Interviewer: The target is a bacterial Ig-like domain-containing protein from Aliicoccus persicus: MIKIIVLLLLATGVYGNDTDEGGEVNIEDDVVEDIDVDNEYIEVELEESVVGTDAEGITFTVINNHESSNLQGGAPYTLEYYDGEQWEDITPFDVFVMIAYIIEPGGSHEFTHIIRGEGEASLAPGDYRIIKIFSIADENGESESVEVIVPFEVVTE

The starting minibinder is: QKIKVSLDEEQLKALDKKLPEKKPKGGNELEYLRDFLSRQLGDDYSDEEIDEMAEQLENQIEEYRKQ

Computed backbone of the complex, before any changes:
């Protein structure tokens, strides 16, 4: 009973010819492909990467997959707009409160950051990104920066 | 358990410049600080927690002004 592995799938010649160019390989491109995180333990999810000009904020979830280290963040973030040549800092705050967010090992937190300044009615269409810095202890117990970049697009409807 | 929010002296100076000028003390300033905190912290905190933080910032600004 312990040894017969059914090799029926060896007749998967079916598989060879059809996978070409078909490219159903590229399924639900997800948040991960739009997001840049410079730490292997930290994952970020963004379900809505395209928003309208009336959007007020961007919501993303930060996930700490580290086995033992806390991920620490705060209120600060940077918002940038691409003007066709350079990323322009359009962060809607110039003062951030000093408050700590601790994301424990295996934990997560959902951040919502506003993307419009005080009194602005709408956003210019185009390419945007949020940049948020966290810290986590490395193998020596030293603080290591973690940069999270969350791109999104603003479109007219 | 107790919510704690703070600004350093340079941040207090910058925020003080943005507060409404010719208003009675506590009135429009507290509303401004609540709005500032709600916009910055989103849904992470309840309305009561935001109110408490706004009062803490108001007190810190008052202490800064005494210097």

Designer: All structures and effects here come from a structure prediction model, so real binding may differ.

Interviewer: The starting design is our template, the running best against which each mutant is compared. Take D8P, in a binder loop where the aspartate only grazes the target's M98.

Designer: The predicted effect is negative. Proline rests against M98, and the binder's R39 reaches the target's E118, but the binder's Q11 loses its hydrogen bond to the backbone of target F96. Proline restricts the backbone and may make this loop a poorer fit.

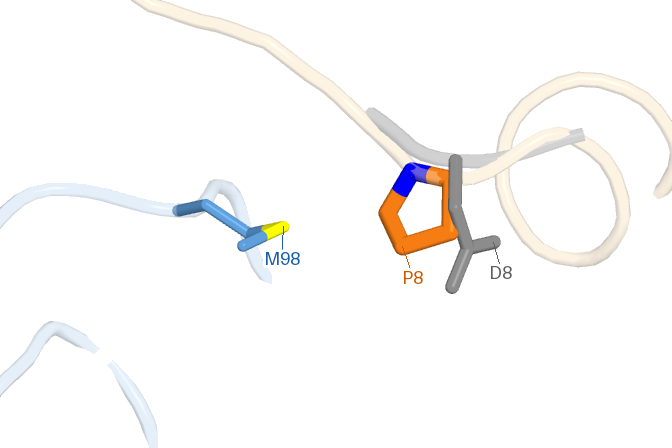
D8P beside target M98, with the old side chain in gray, the new one in orange and target residues in blue. The close-ups each come from a single predicted structure, whose polar contacts are dashed; the text follows the consensus of the predictions, so the two can differ.

Interviewer: What about G42K? That glycine, in the binder's second helix, has no lasting contact with the target.

Designer: It has a negative predicted effect. The lysine lies against the target's T112 and I114, so an added contact is not necessarily a gain. Its charge may be poorly suited to the nonpolar I114.

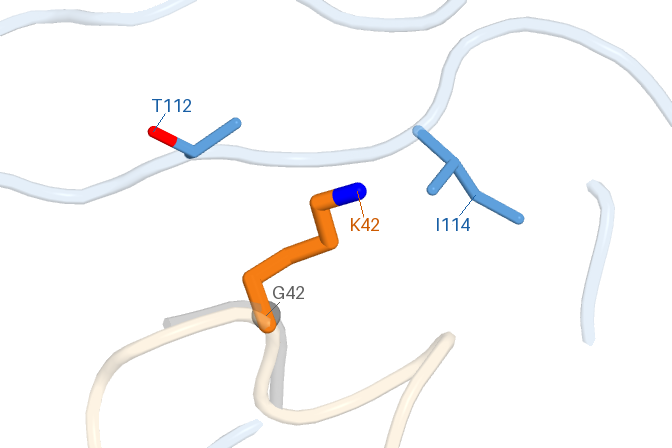
G42K with target T112 and I114.

Interviewer: In the same helix, D44 hydrogen-bonds to the target's Y101 and H109 and also leans on Y101. What does D44W do?

Designer: The predicted effect is strongly negative, and the model cannot place the binder with confidence. There are no new contacts to trust, but a bulky tryptophan presumably cannot replace a small carboxylate that accepts hydrogen bonds.

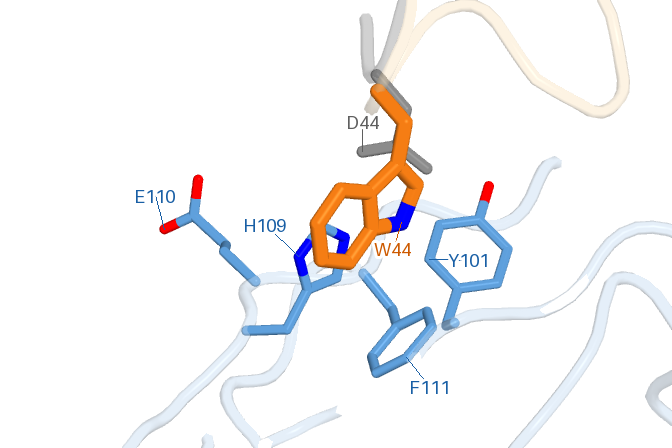
D44W overlaid on the template's pose, near target Y101, H109, E110 and F111.

Interviewer: Suppose we pair K4L with F36W. The binder's K4, in a loop, brushes target I99, while F36 in the second helix sits against target F93, V95 and V97.

Designer: Together they come out negative in the prediction. Tryptophan keeps the phenylalanine's partners, and leucine makes no stable contact. The binder's S6 loses its backbone hydrogen bond with target M98, and its Q40 leaves target A75. The larger ring may push neighbouring contacts apart, though either change could be responsible.

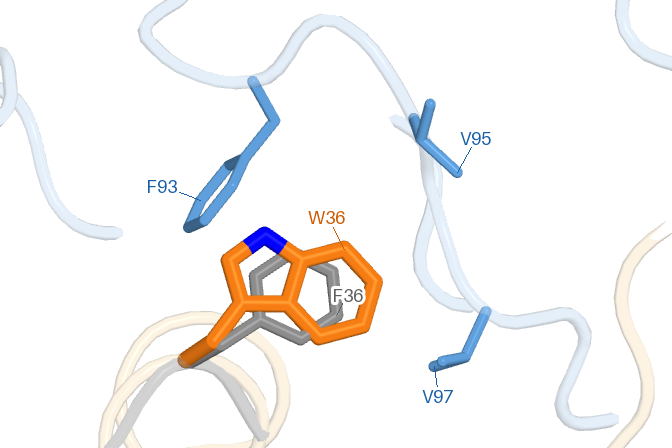
F36W with target F93, V95 and V97, the template overlaid on the mutant's pose.

Interviewer: And F36Q with D44E, changing both the ring on that hydrophobic patch and the aspartate bonded to target Y101 and H109?

Designer: Here the predicted effect is large and negative, with no reliable placement of the binder. Glutamine brings a polar group to a greasy surface, and glutamate keeps the charge but reaches farther. Either might disrupt the fit.

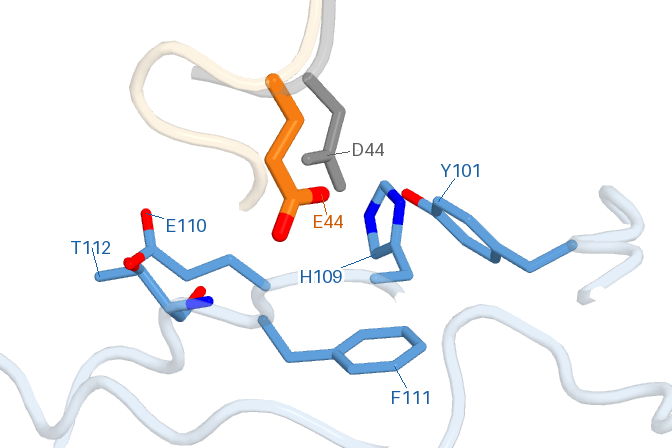
D44E overlaid on the template's pose, near target Y101, H109, E110, F111 and T112.

Interviewer: F36L alone keeps that position hydrophobic. Can leucine stand in for the ring against target F93, V95 and V97?

Designer: The prediction is strongly negative. Leucine holds on to F93 but loses both valines, and the binder's Q40 slips off target A75. New contacts from binder L37 to target V97 and binder Y45 to target Y101 do not compensate. The patch seems to need a broad ring that can span it.

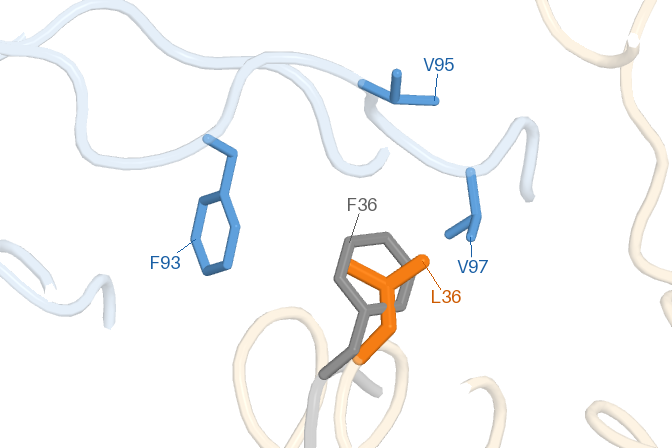
F36L with target F93, V95 and V97.

Interviewer: Consider L7W plus D44N. The binder's loop residue L7 nestles against target V95 and V97, and D44 bonds to Y101 and H109.

Designer: A large negative effect is predicted, and the binding position becomes uncertain. Tryptophan may crowd the valines, while asparagine keeps aspartate's size but gives up its charge. This pair cannot tell us which matters more.

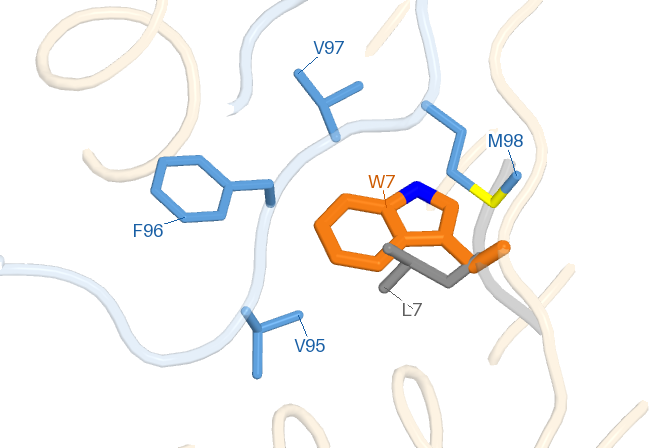
L7W with target V95, F96, V97 and M98.

Interviewer: How does D8E with L15D fare? D8 grazes target M98, and L15, in the binder's first helix, only skims target V95.

Designer: The predicted effect is neutral, so the template stays. Glutamate settles on M98, the new aspartate makes no lasting contact, and binder Y45 gains target Y101. Meanwhile binder L7 leaves V95, Q11 loses its bond to the F96 backbone, and K18 loses its salt bridge to target D94. Gains may offset losses, or those particular links may be dispensable.

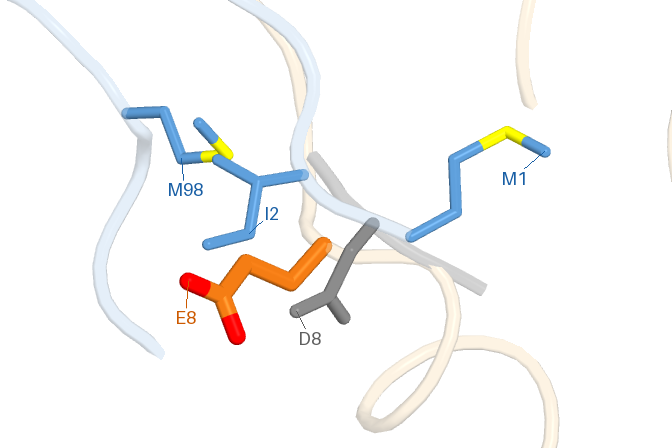
D8E with target M1, I2 and M98, the template overlaid on the mutant's pose.

Interviewer: Now L37Y and D44P, both in the second helix. L37 lightly touches target V97, and D44 has its bonds to Y101 and H109.

Designer: The model predicts a strongly negative effect and finds no convincing arrangement of the complex. Proline cannot make the aspartate's side-chain bonds and may distort the helix. The larger tyrosine could contribute too.

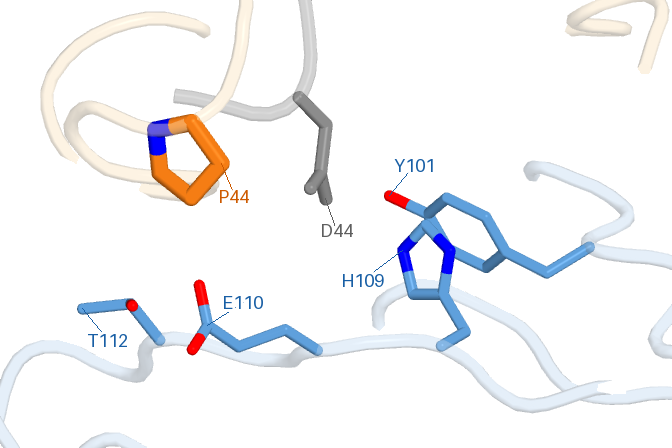
D44P with target Y101, H109, E110 and T112.

Interviewer: What happens with D8S and R39K? D8 is at the edge of target M98, and R39, in the second helix, lies across target F93 and I114.

Designer: That mutant's predicted effect is negative. Lysine keeps both partners and serine has no stable contact, but the binder shifts on the target. Its S6 loses the backbone bond with M98, and its Q40 loses A75. The shift may explain the cost, though it cannot be assigned to either change.

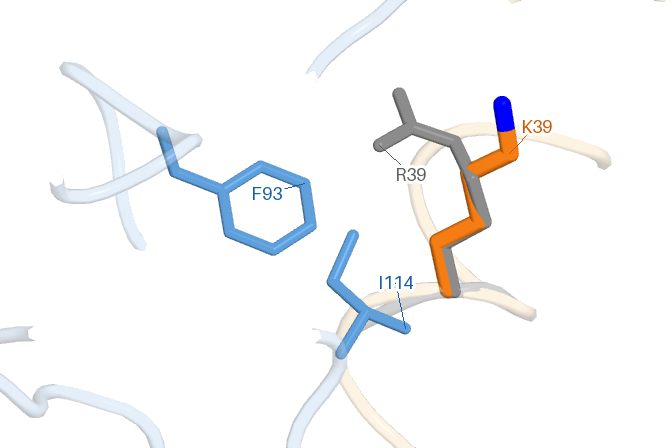
R39K with target F93 and I114, the template overlaid on the mutant's pose.

Interviewer: Take L15M by itself, at the first-helix leucine that skims target V95.

Designer: The predicted effect is positive, and this mutant becomes the template. Methionine packs against V95, while the binder's L7 gives up its contact with that valine. A longer, flexible, nonpolar side chain probably reaches V95 more easily than branched leucine does.

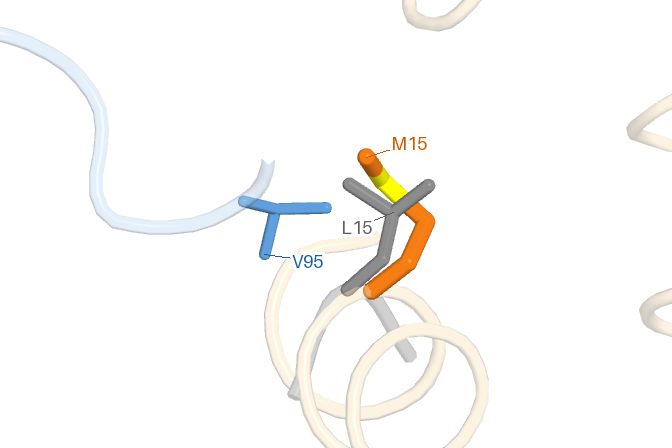
L15M with target V95.

Interviewer: On that template, what about F36L with Y45W? F36 covers target F93, V95 and V97, and Y45, in the loop after the second helix, rests on target I99.

Designer: Their predicted effect is strongly negative. Tryptophan keeps I99 and adds both packing and a hydrogen bond with target Y101, and binder M53 also reaches I99. But leucine again retains only F93, and Q40 again leaves A75. Since F36L alone behaves similarly, it is the likely cause, and the tryptophan does not rescue it.

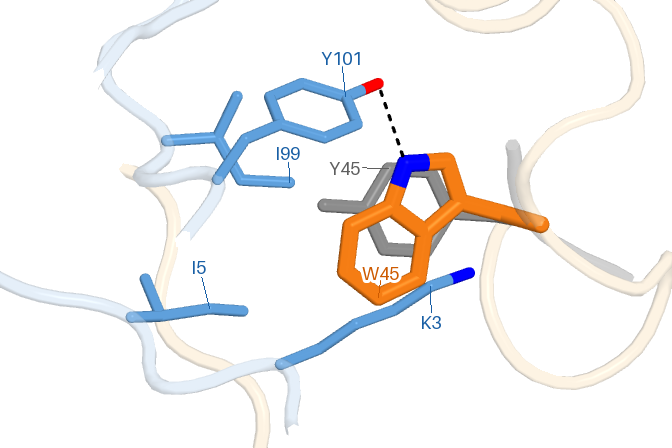
Y45W with target K3, I5, I99 and Y101, the template overlaid on the mutant's pose.

Interviewer: And Q11N with L41F? In the first helix, Q11 touches target V95 and bonds to the F96 backbone. In the second, L41 sits on target I99 in this template.

Designer: The outcome is negative in the prediction. The shorter asparagine keeps V95 but loses the hydrogen bond. Phenylalanine spreads over target A75, V97, I99 and Y101, and binder V5 gains I99, yet D44 loses its bond to H109. The added bulk may disturb that nearby polar site, although the two changes are not separated.

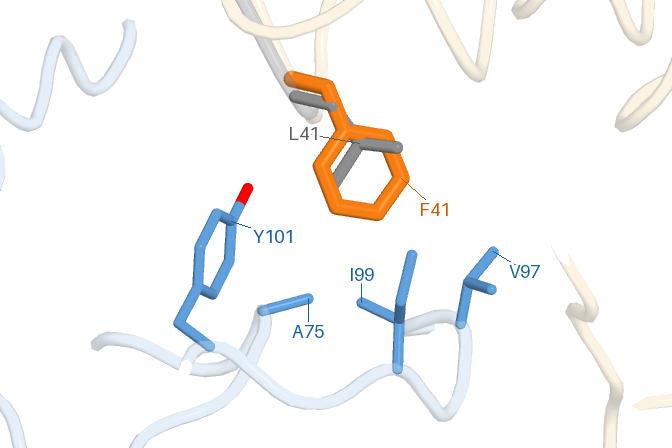
L41F with target A75, V97, I99 and Y101.

Interviewer: Consider K4E with L37I. K4 now brushes target M98 and I99, and L37 just reaches V97.

Designer: The predicted effect is negative, and large. Both new residues remain marginal to the interface, while binder L41 gains target Y101 and Q40 loses A75. Those contacts hardly explain so big an effect. An added negative charge may suit this acidic target poorly, and isoleucine favors helices less than leucine, but both explanations are guesses.

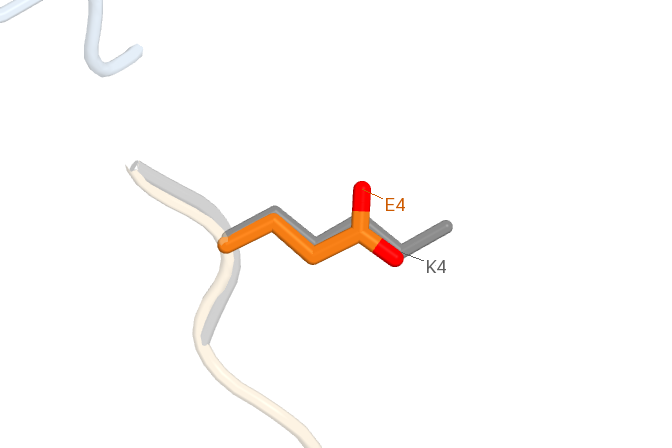
Close-up of K4E, with no target residue near enough to be drawn.

Interviewer: How about A14K with G27M? A14, in the first helix, makes slight contact with target V95, and G27 is in a loop with no regular target contact.

Designer: This pair has a positive predicted effect and becomes the template, keeping M15. Lysine lies against V95, probably using the nonpolar stretch of its side chain, and its charge may suit the neighbouring target D94. Methionine stays off the target but could influence the binder's own fold, so neither change can take sole credit.

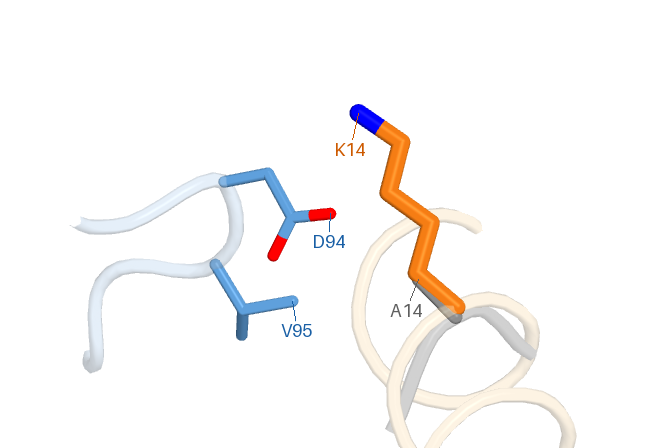
A14K with target D94 and V95.

Interviewer: What does K4R do, at the lysine that brushes target M98 and I99?

Designer: The predicted effect is essentially neutral, and the template is unchanged. Arginine touches the same residues just as lightly, and binder L37 settles onto target V97. Keeping the charge at a peripheral position seems to matter little to the fit.

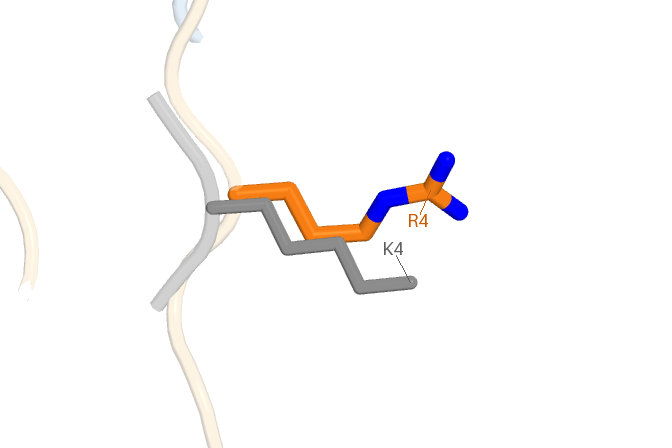
Close-up of K4R, with no target residue near enough to be drawn.

Interviewer: And D44W on the current template, where the aspartate still leans on target Y101 and bonds to Y101 and H109?

Designer: A negative effect is predicted, though milder than on the starting design. Tryptophan rests on H109, but the hydrogen bonds and the Y101 contact are gone. The binder's R39 also loses the salt bridge it makes to target E118 in this template. The carried changes may help the binder stay in place, yet aspartate still appears the better match.

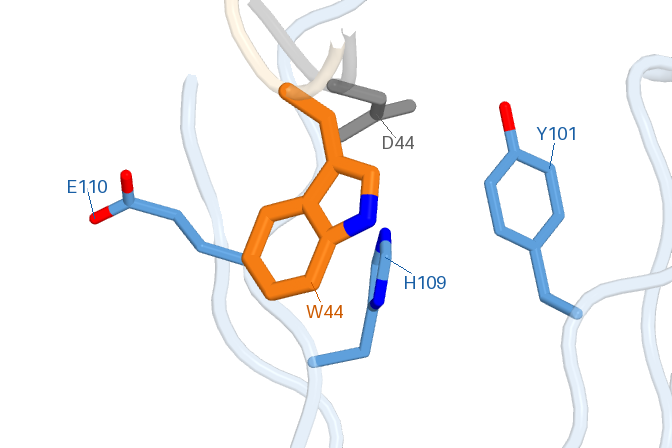
D44W with target Y101, H109 and E110.

Interviewer: Which design is best overall?

Designer: The one carrying A14K, L15M and G27M. Its predicted effect relative to the start is strongly positive, and its interface is modelled with confidence. Its sequence is: QKIKVSLDEEQLKKMDKKLPEKKPKGMNELEYLRDFLSRQLGDDYSDEEIDEMAEQLENQIEEYRKQ

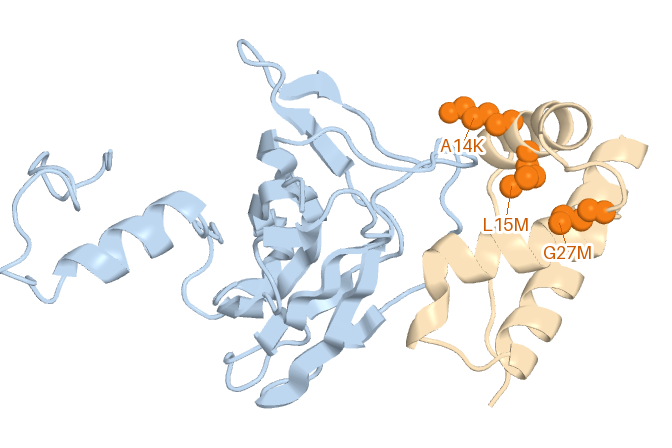
The whole final complex, with the target in pale blue, the binder in pale orange and side chains that differ from the start as orange spheres.

Interviewer: So what does this target want from a binder?

Designer: The predictions favor nonpolar cover for the target's loop from F93 to I99. Phenylalanine at binder position 36 spans F93, V95 and V97. Around it, the binder's V5 and L7 meet V97, L41 and Y45 meet I99, and the long side chains of K14 and M15 meet V95.

They also favor keeping the polar contacts around that patch. The binder's S6 pairs with the M98 backbone, and its Q40 bonds to the backbone of V95 and V97 while touching A75, a contact lost only in mutants that fare worse. Aspartate at 44 suits target Y101 and H109, and every mutant replacing it is predicted to be poorer. The binder's K18 pairs with target D94, though that bridge may be dispensable, and its R39 and Y32 engage E118.

The predictions argue against shrinking F36, replacing D44, or placing proline at 8 or lysine at 42. They also give no support to adding bulk for extra contacts when it comes at the cost of the existing hydrogen bonds.